# Substitutions in a minibinder against an Acidithiobacillus hydrolase

A lone tryptophan lay among the aliphatic and aromatic side chains of the binding site, with charged loops nearby. The site belonged to an alpha/beta hydrolase from Acidithiobacillus, whose sequence here may represent a single domain, and the binder was a 76-residue miniprotein. Every structure was computed, and every outcome was inferred from those models rather than measured.

Target sequence: MPLSPDIWPEGLLTRPGCQVGAPCIVLLHGLGASMEDLAGVADMVDPESRFRWLFPNAPVRPVRVNGNRPMRAGYDVYGFGGQSAEDAEGLQDMASRLGALLDHEAGSAPSVILGGFSQGGAMSLYTALHAGHAARAVLALSAYLP

Starting binder sequence: SEEEKEKLKELLAVKIYINRDGVLGPIFVEVSVEGEFTITTKDGEELKVEDFPDDIKALIEVAERYAELKKKKYLN

Structure prediction before any mutation:
């Protein structure tokens, strides 16, 4: 099934599964990384292509822990270590977008798994818990619950 | 230090949460900081991989391979 070029305007890499209808993993990169940084992971952990993989780019946004300089981030980060404050609006907005992506992919796959590294993992957990999705599972890689 | 070891566990953590009828329930695939590889529930009970559906079994294998890659890279 071809994806529309406009479904994720920041960029979306795909890796085909070995069969039509293969289950899907949507894998989110961490703060300041990009979709290309995770694409090689699938080659190493799923060489049989038992999953179809999607790697969406986070939008470029100013990030407070980076001096408000722009970087790819699913949501804003206010501090490290002792900061418990979170960008609730950014989390909610990104979860809504990810929910729509998951719903789109569920039309062509028996299951859709959402996962991510670090901030992407936190975003995945938030999306599954708060956006009411039919995500089959969450794969959390070095992540915390926002 | 013990604090640094605890942060390392979080950096190496690989966890799978399975959605059962709208309830996101935990199973975990984790790598210990001592370099040992284990699969446990949230409360420490070990699970049998053969008891899971095929898509979850495949996902567990992906998680195990990722954890092994992270262990090798970090410990080498």
């Amino acid at each position: 099934m071809p994806l529309s070029p406009d479904i994720w305007p920041e960029g979306l890499l795909t890796r085909p599964g070995c069969q039509v209808g293969a289950p899907c993993i949507v894998l989110l990169h961490g703060l300041g990384a990009s979709m290309e940084d995770l694409a090689g992971v699938a080659d190493m952990v799923d060489p049989e292509s038992r999953f179809r993989w999607l790697f969406p780019n986070a939008p470029v946004r100013p990030v407070r822990v980076n001096g408000n300089r722009p970087m790819r981030a699913g949501y804003d980060v206010y501090g490290f270590g002792g900061q418990s404050a979170e960008d609730a609006e950014g989390l909610q907005d990104m979860a809504s977008r990810l929910g729509a992506l998951l719903d789109h992919e569920a039309g062509s796959a028996p299951s859709v798994i959402l996962g991510g590294f670090s901030q992407g993992g936190a975003m995945s957990l938030y999306t599954a818990l708060h956006a009411g999705h039919a995500a089959r599972a969450v794969l959390a890689l070095s992540a915390y619950l926002p | 230090s013990e604090e640094e070891k605890e942060k390392l566990k979080e950096l190496l953590a690989v966890k799978i949460y399975i959605n059962r009828d709208g309830v996101l329930g935990p199973i975990f695939v984790e790598v210990s900081v001592e370099g040992e590889f284990t699969i446990t529930t949230k409360d420490g009970e070990e699970l049998k991989v053969e008891d899971f559906p095929d898509d979850i079994k495949a996902l567990i294998e992906v998680a195990e391979r990722y954890a092994e890659l992270k262990k090798k890279k970090y410990l080498n």

The binder's first strand paired with the target through backbone hydrogen bonds, from K15 to target A140, Y17 to target V138 and N19 to target R136. Its second helix laid L59, V62, Y66 and L69 against a hydrophobic surface that included the tryptophan, target W53. Each variant carried substitutions in the binder and was compared with the template, the best design up to that point.

## D55S and A58V

Introducing D55S and A58V lowered the predicted affinity. In the second helix, D55 had formed a hydrogen bond to target S111 and a salt bridge with target R136. Serine kept the hydrogen bond and touched target P23, but had no charge to offer the arginine. V58 met target R50 and F51 just as alanine had. The lost ion pair was a plausible cause, although the two changes were not separated.

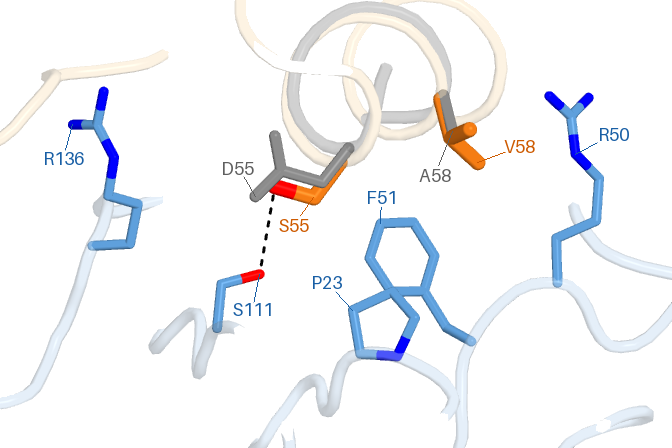
D55S and A58V near target R50, F51, S111 and R136, with old side chains in gray, new ones in orange and target residues in blue. Dashes in these pictures mark polar contacts in a single prediction; some don't hold up in repeat predictions, and the text doesn't count them.

## D55S and V62F

With D55S and V62F, recognition of the target was expected to deteriorate. This time S55 lost both polar interactions and rested against target F51. Midway along the helix, F62 retained valine's contacts with target V45, F51 and W53 and reached target I25 and D46 as well. The broader contact either failed to offset the loss at position 55 or brought crowding of its own.

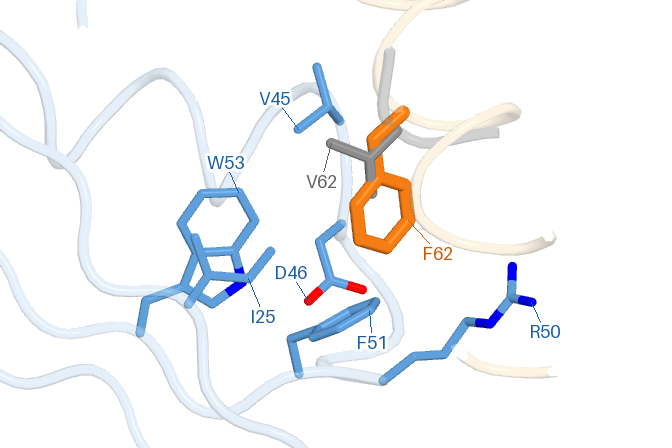
V62F among target I25, V45, D46, F51 and W53.

## D55H and R65E

When D55H and R65E were applied, modelled binding weakened. H55 lay against target S111 without either of aspartate's polar interactions. Farther along the helix, R65 had formed a salt bridge with target E48 and a hydrogen bond to the backbone of target V45. Glutamate kept only the packing against V45 and brought negative charge toward an acidic loop. Either substitution could have been costly.

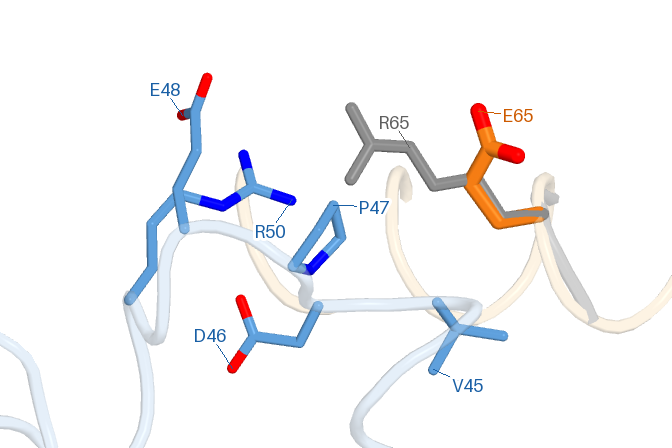
R65E beside target V45, D46 and E48.

## K15W and R65F

K15W and R65F made a binder predicted to hold the target less tightly. W15 preserved the strand's backbone bond to target A140 and added contact with target L145. F65 still leaned on target V45, but its ring could replace neither the hydrogen bond nor the salt bridge. The binder's L24 also lost contact with target V138.

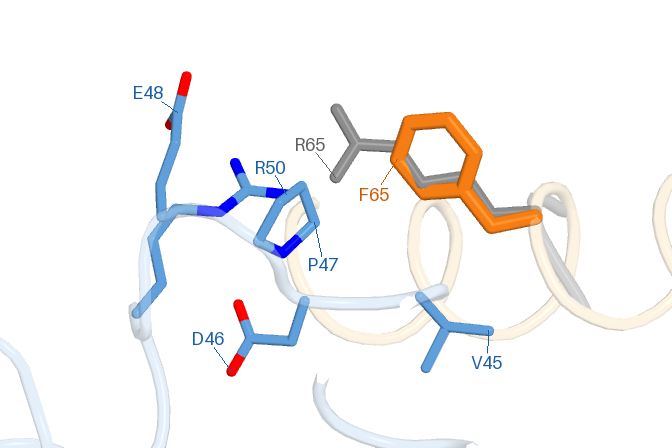
R65F beside target V45 and E48.

## L59M and L69V

Combining L59M with L69V gave looser binding in the model. L59 had rested on I113 and L139 in the target's strands, whereas methionine touched I113 and A137. Near the end of the helix, the shorter V69 still reached target M44, but the binder's Y66 lost target V41. Both substitutions preserved hydrophobic character, which suggested that shape also mattered.

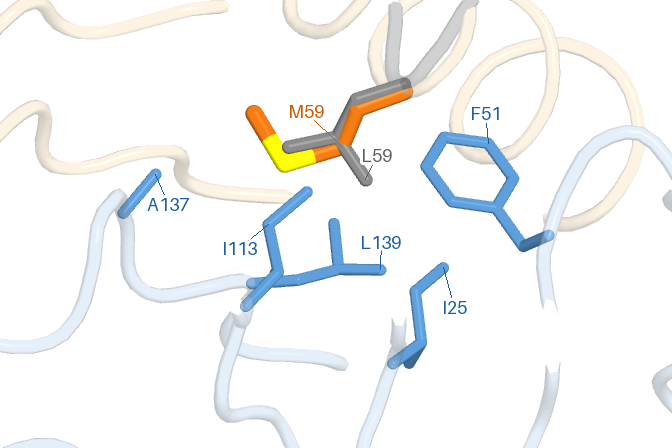
L59M near target I113, A137 and L139.

## V14L and L59W

Introducing V14L and L59W sharply lowered the predicted affinity. No reliable binding arrangement emerged, so the new contacts could not be described. In the template, V14 of the first strand lay against target L141, and L59 against the target's strands. Enlarging both may have left the surfaces unable to meet.

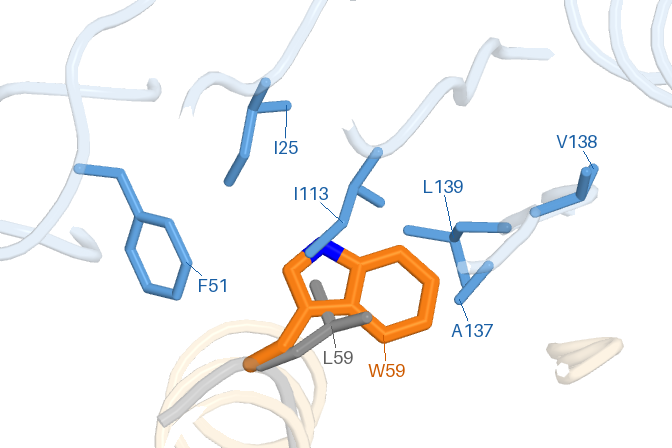
L59W, shown with target I113, A137 and L139.

## N19Q and L59F

With N19Q and L59F in place, recognition was predicted to suffer. Q19 kept the backbone pairing with target R136 but lost asparagine's hydrogen bond to the backbone of target A135, perhaps because its amide sat farther out. F59 added target A137 to leucine's contacts. Meanwhile, the binder's L11, L24 and Y66 lost interactions with target S142, L129 and V41, respectively, as though the whole binder had shifted.

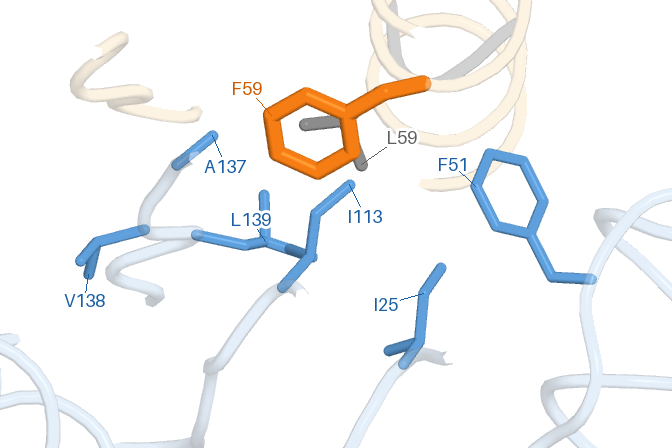
L59F near target I113, A137 and L139.

## L11A and K70L

When L11A and K70L were applied, modelled binding strengthened. Position 11, in the first helix, bonded to target S142 through its backbone, which alanine did equally well. Late in the second helix, K70 had only grazed target F117, whereas leucine settled against target A143 and L145. The binder's Y66 also gained contacts with target V45 and L145 and a hydrogen bond to the backbone of A143.

A nonpolar side chain probably suited this hydrophobic loop better than a charged one, though L11A may have contributed. Both substitutions entered the template.

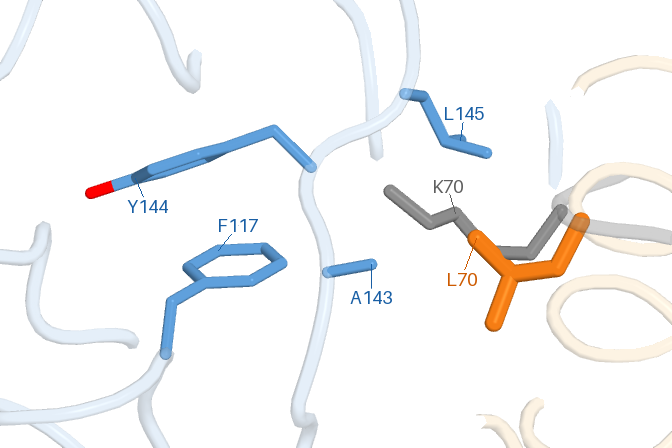
K70L near target F117, A143 and L145.

## I18L and A58L

I18L and A58L left the binder predicted to attach less firmly. Either residue at strand position 18 merely brushed target R136 and A137. L58 reached target R50 in addition to F51, but the binder's Y17, N19 and D55 lost packing against target V138, R136 and P23, respectively. Extra bulk at position 58 may have disturbed the fit, as might the altered branching at 18.

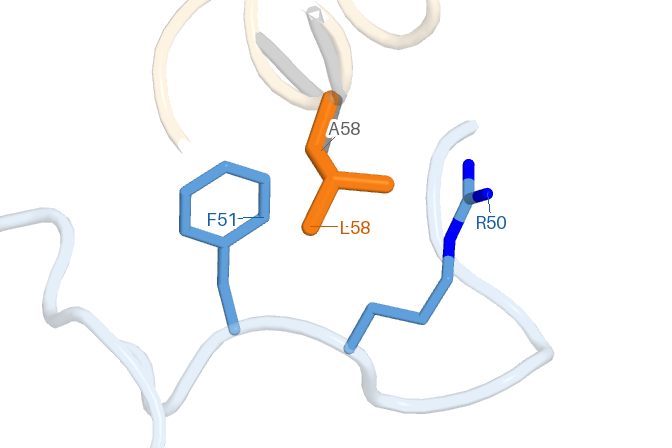
A58L beside target R50 and F51.

## Y17E and L70M

Making Y17E and L70M loosened the computed binding. E17 maintained the strand pairing and touched target L125, but no longer covered target V138 as the tyrosine ring had. A carboxylate was presumably a poor partner for these nonpolar residues. M70 held no consistent contact, giving up leucine's grip on target A143 and L145.

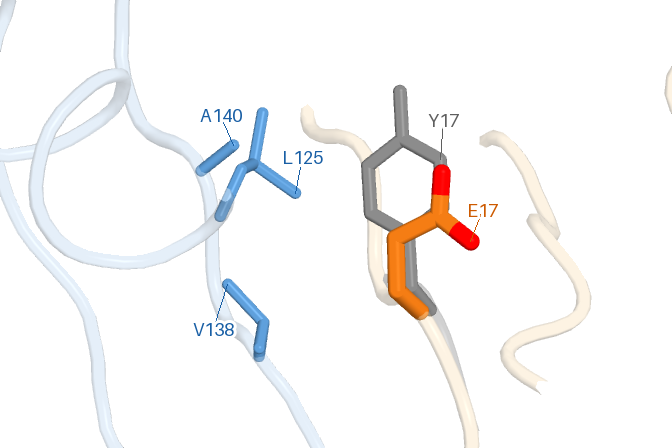
Y17E near target L125 and V138.

## K15R and E61K

Introducing K15R and E61K kept the predicted affinity about the same. R15 retained the positive charge and the backbone bond to target A140. On the helix, K61 lost glutamate's salt bridge with target R50 and found no lasting replacement, so that ion pair appeared dispensable. The template stayed unchanged.

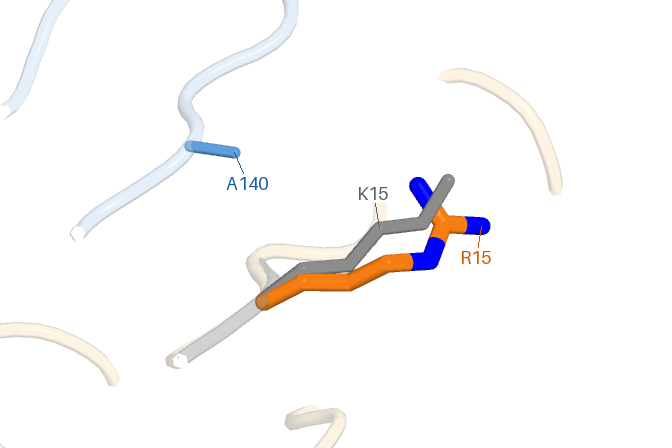
K15R beside target A140.

## F28G and L69E

With F28G and L69E, recognition was expected to deteriorate greatly. L69 had covered target M44 and L145, while glutamate scarcely reached M44. The binder's Y66 lost its interactions with target A143 and L145, and L70 lost A143, consistent with a charge disrupting the hydrophobic cluster. Position 28, in the second strand, had no regular target contact in either form, but glycine there could have destabilized the binder's own fold.

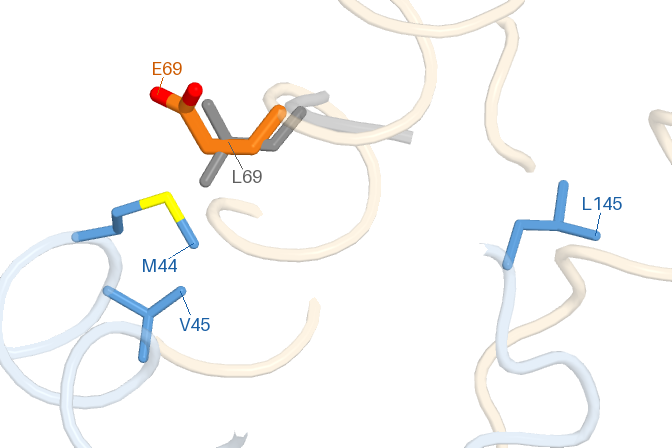
L69E near target M44 and L145.

## L24I and P53D

When L24I and P53D were applied, the predicted binding improved. In the loop after the first strand, I24 kept leucine's contacts with target A128, L129 and V138 and added target A137. Just before the second helix, the binder's P53 had only skimmed target R136, whereas aspartate formed a salt bridge with it.

The neighboring charges rearranged: the binder's D55 switched from target R136 to target R50, and E61 lost its pairing with R50. Closer packing, better placed charges or both could have explained the gain. Both substitutions were carried forward.

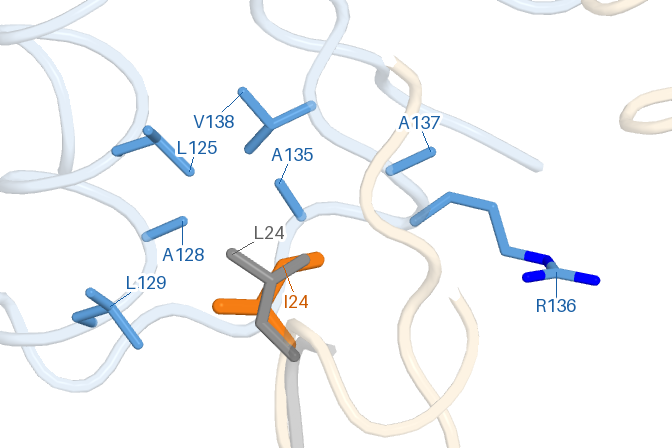
L24I among target A128, L129, A137 and V138.

## K15L and A58L

K15L and A58L made a binder expected to hold the target far less tightly. L15 kept the backbone bond to target A140 and touched target L145, while L58 met target R50 and F51 as alanine had. Although a few interactions appeared elsewhere, the binder's I24 lost target L129, A137 and V138. The local contacts did not explain so large a decline, but this loss suggested that the binder sat differently.

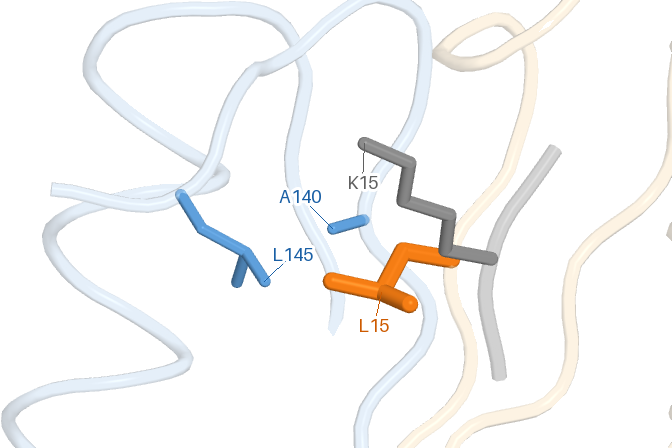
K15L near target A140 and L145.

## K15R and L70K

Combining K15R with L70K gave much looser binding in the model. R15 again preserved the bond to target A140. K70 lost target A143 and only grazed L145, while the binder's Y17 and I24 both lost packing against target V138. Because K15R had been tolerated in an earlier pairing, the return to lysine at position 70 was the likelier cause.

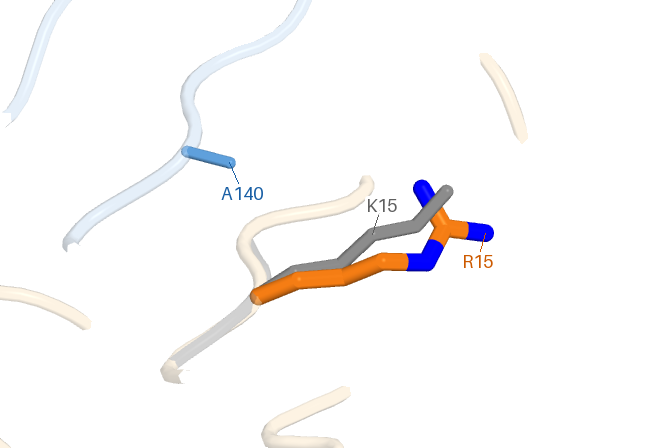
K15R beside target A140.

## R65G and K73Q

Introducing R65G and K73Q left the predicted affinity essentially unchanged. G65 gave up the hydrogen bond to target V45 and the salt bridge with target E48, retaining only a faint contact with V45. At the end of the helix, Q73 lay against target P146 as lysine had. Arginine's interactions thus seemed unnecessary here, so their loss alone was a doubtful explanation for the earlier R65E and R65F outcomes. The template was retained.

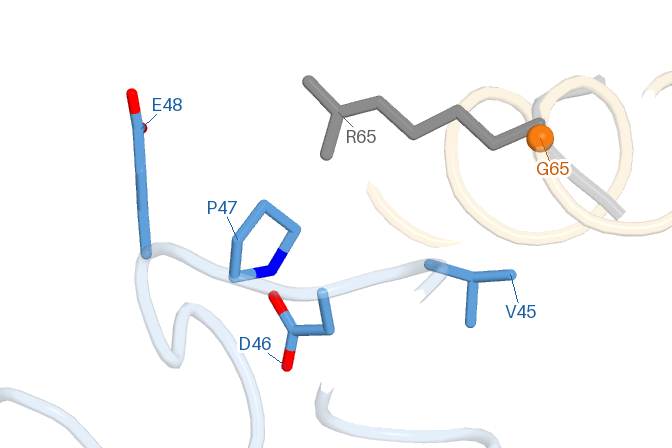
R65G beside target V45 and E48.

## A58E and R65K

With A58E and R65K, recognition was predicted to continue much as before. E58 still packed against target R50 and F51 and formed a salt bridge with R50, while the binder's D55 moved from R50 back to target R136. K65 kept only the packing against target V45. The new ion pair largely replaced an existing one, which may explain why nothing was gained. Neither substitution was adopted.

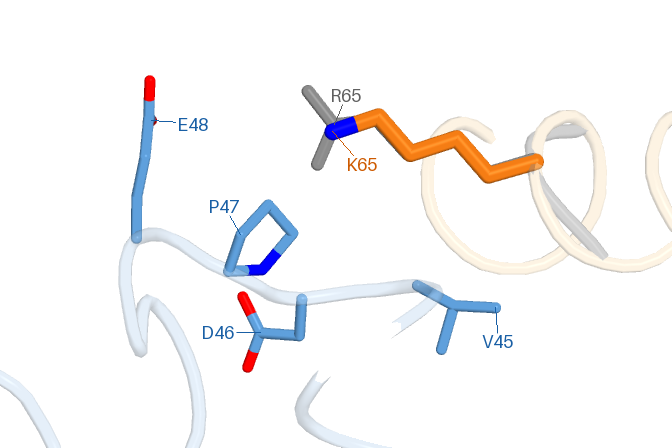
R65K beside target V45 and E48.

## The resulting design

The best design carried L11A, L24I, P53D and K70L. It was predicted to bind far better than the starting binder, with a confidently modelled interface.

Final binder sequence: SEEEKEKLKEALAVKIYINRDGVIGPIFVEVSVEGEFTITTKDGEELKVEDFDDDIKALIEVAERYAELLKKKYLN

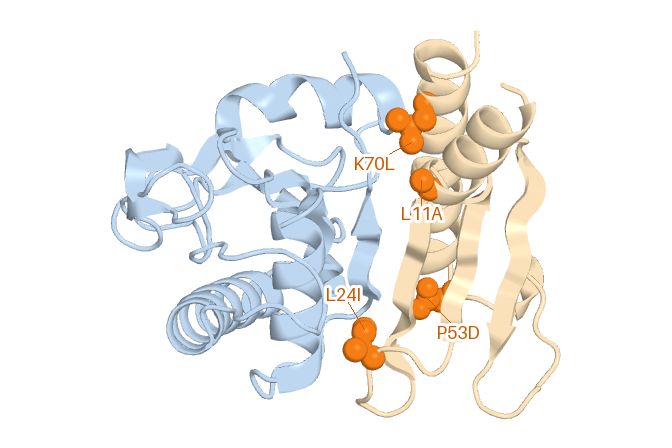
The final complex, with the target in pale blue, the binder in pale orange and side chains that differ from the start as orange spheres.

## What the target asked of a binder

Because substitutions came in pairs, the preferences at individual positions remained inferences. The predictions favored a binder strand paired with target R136, V138 and A140, carrying valine at 14, tyrosine at 17 and asparagine at 19, followed by isoleucine at loop position 24. Lysine or arginine served at 15, whereas variants with hydrophobic residues there fared worse.

Along the second helix, the predictions favored closely fitted, largely nonpolar side chains: L59 on target I113, V62 on target V45, F51 and W53, and Y66, L69 and L70 around target L145. They also favored aspartates at binder positions 53 and 55, facing target R136 and R50. The salt bridges from binder positions 61 and 65 appeared optional.

The changes to avoid, by these predictions, were aromatic bulk at 59 or 62, larger hydrophobic residues at 58, removal of the acid at 55, glycine at 28, and charge at 17 or, especially, at 69 and 70.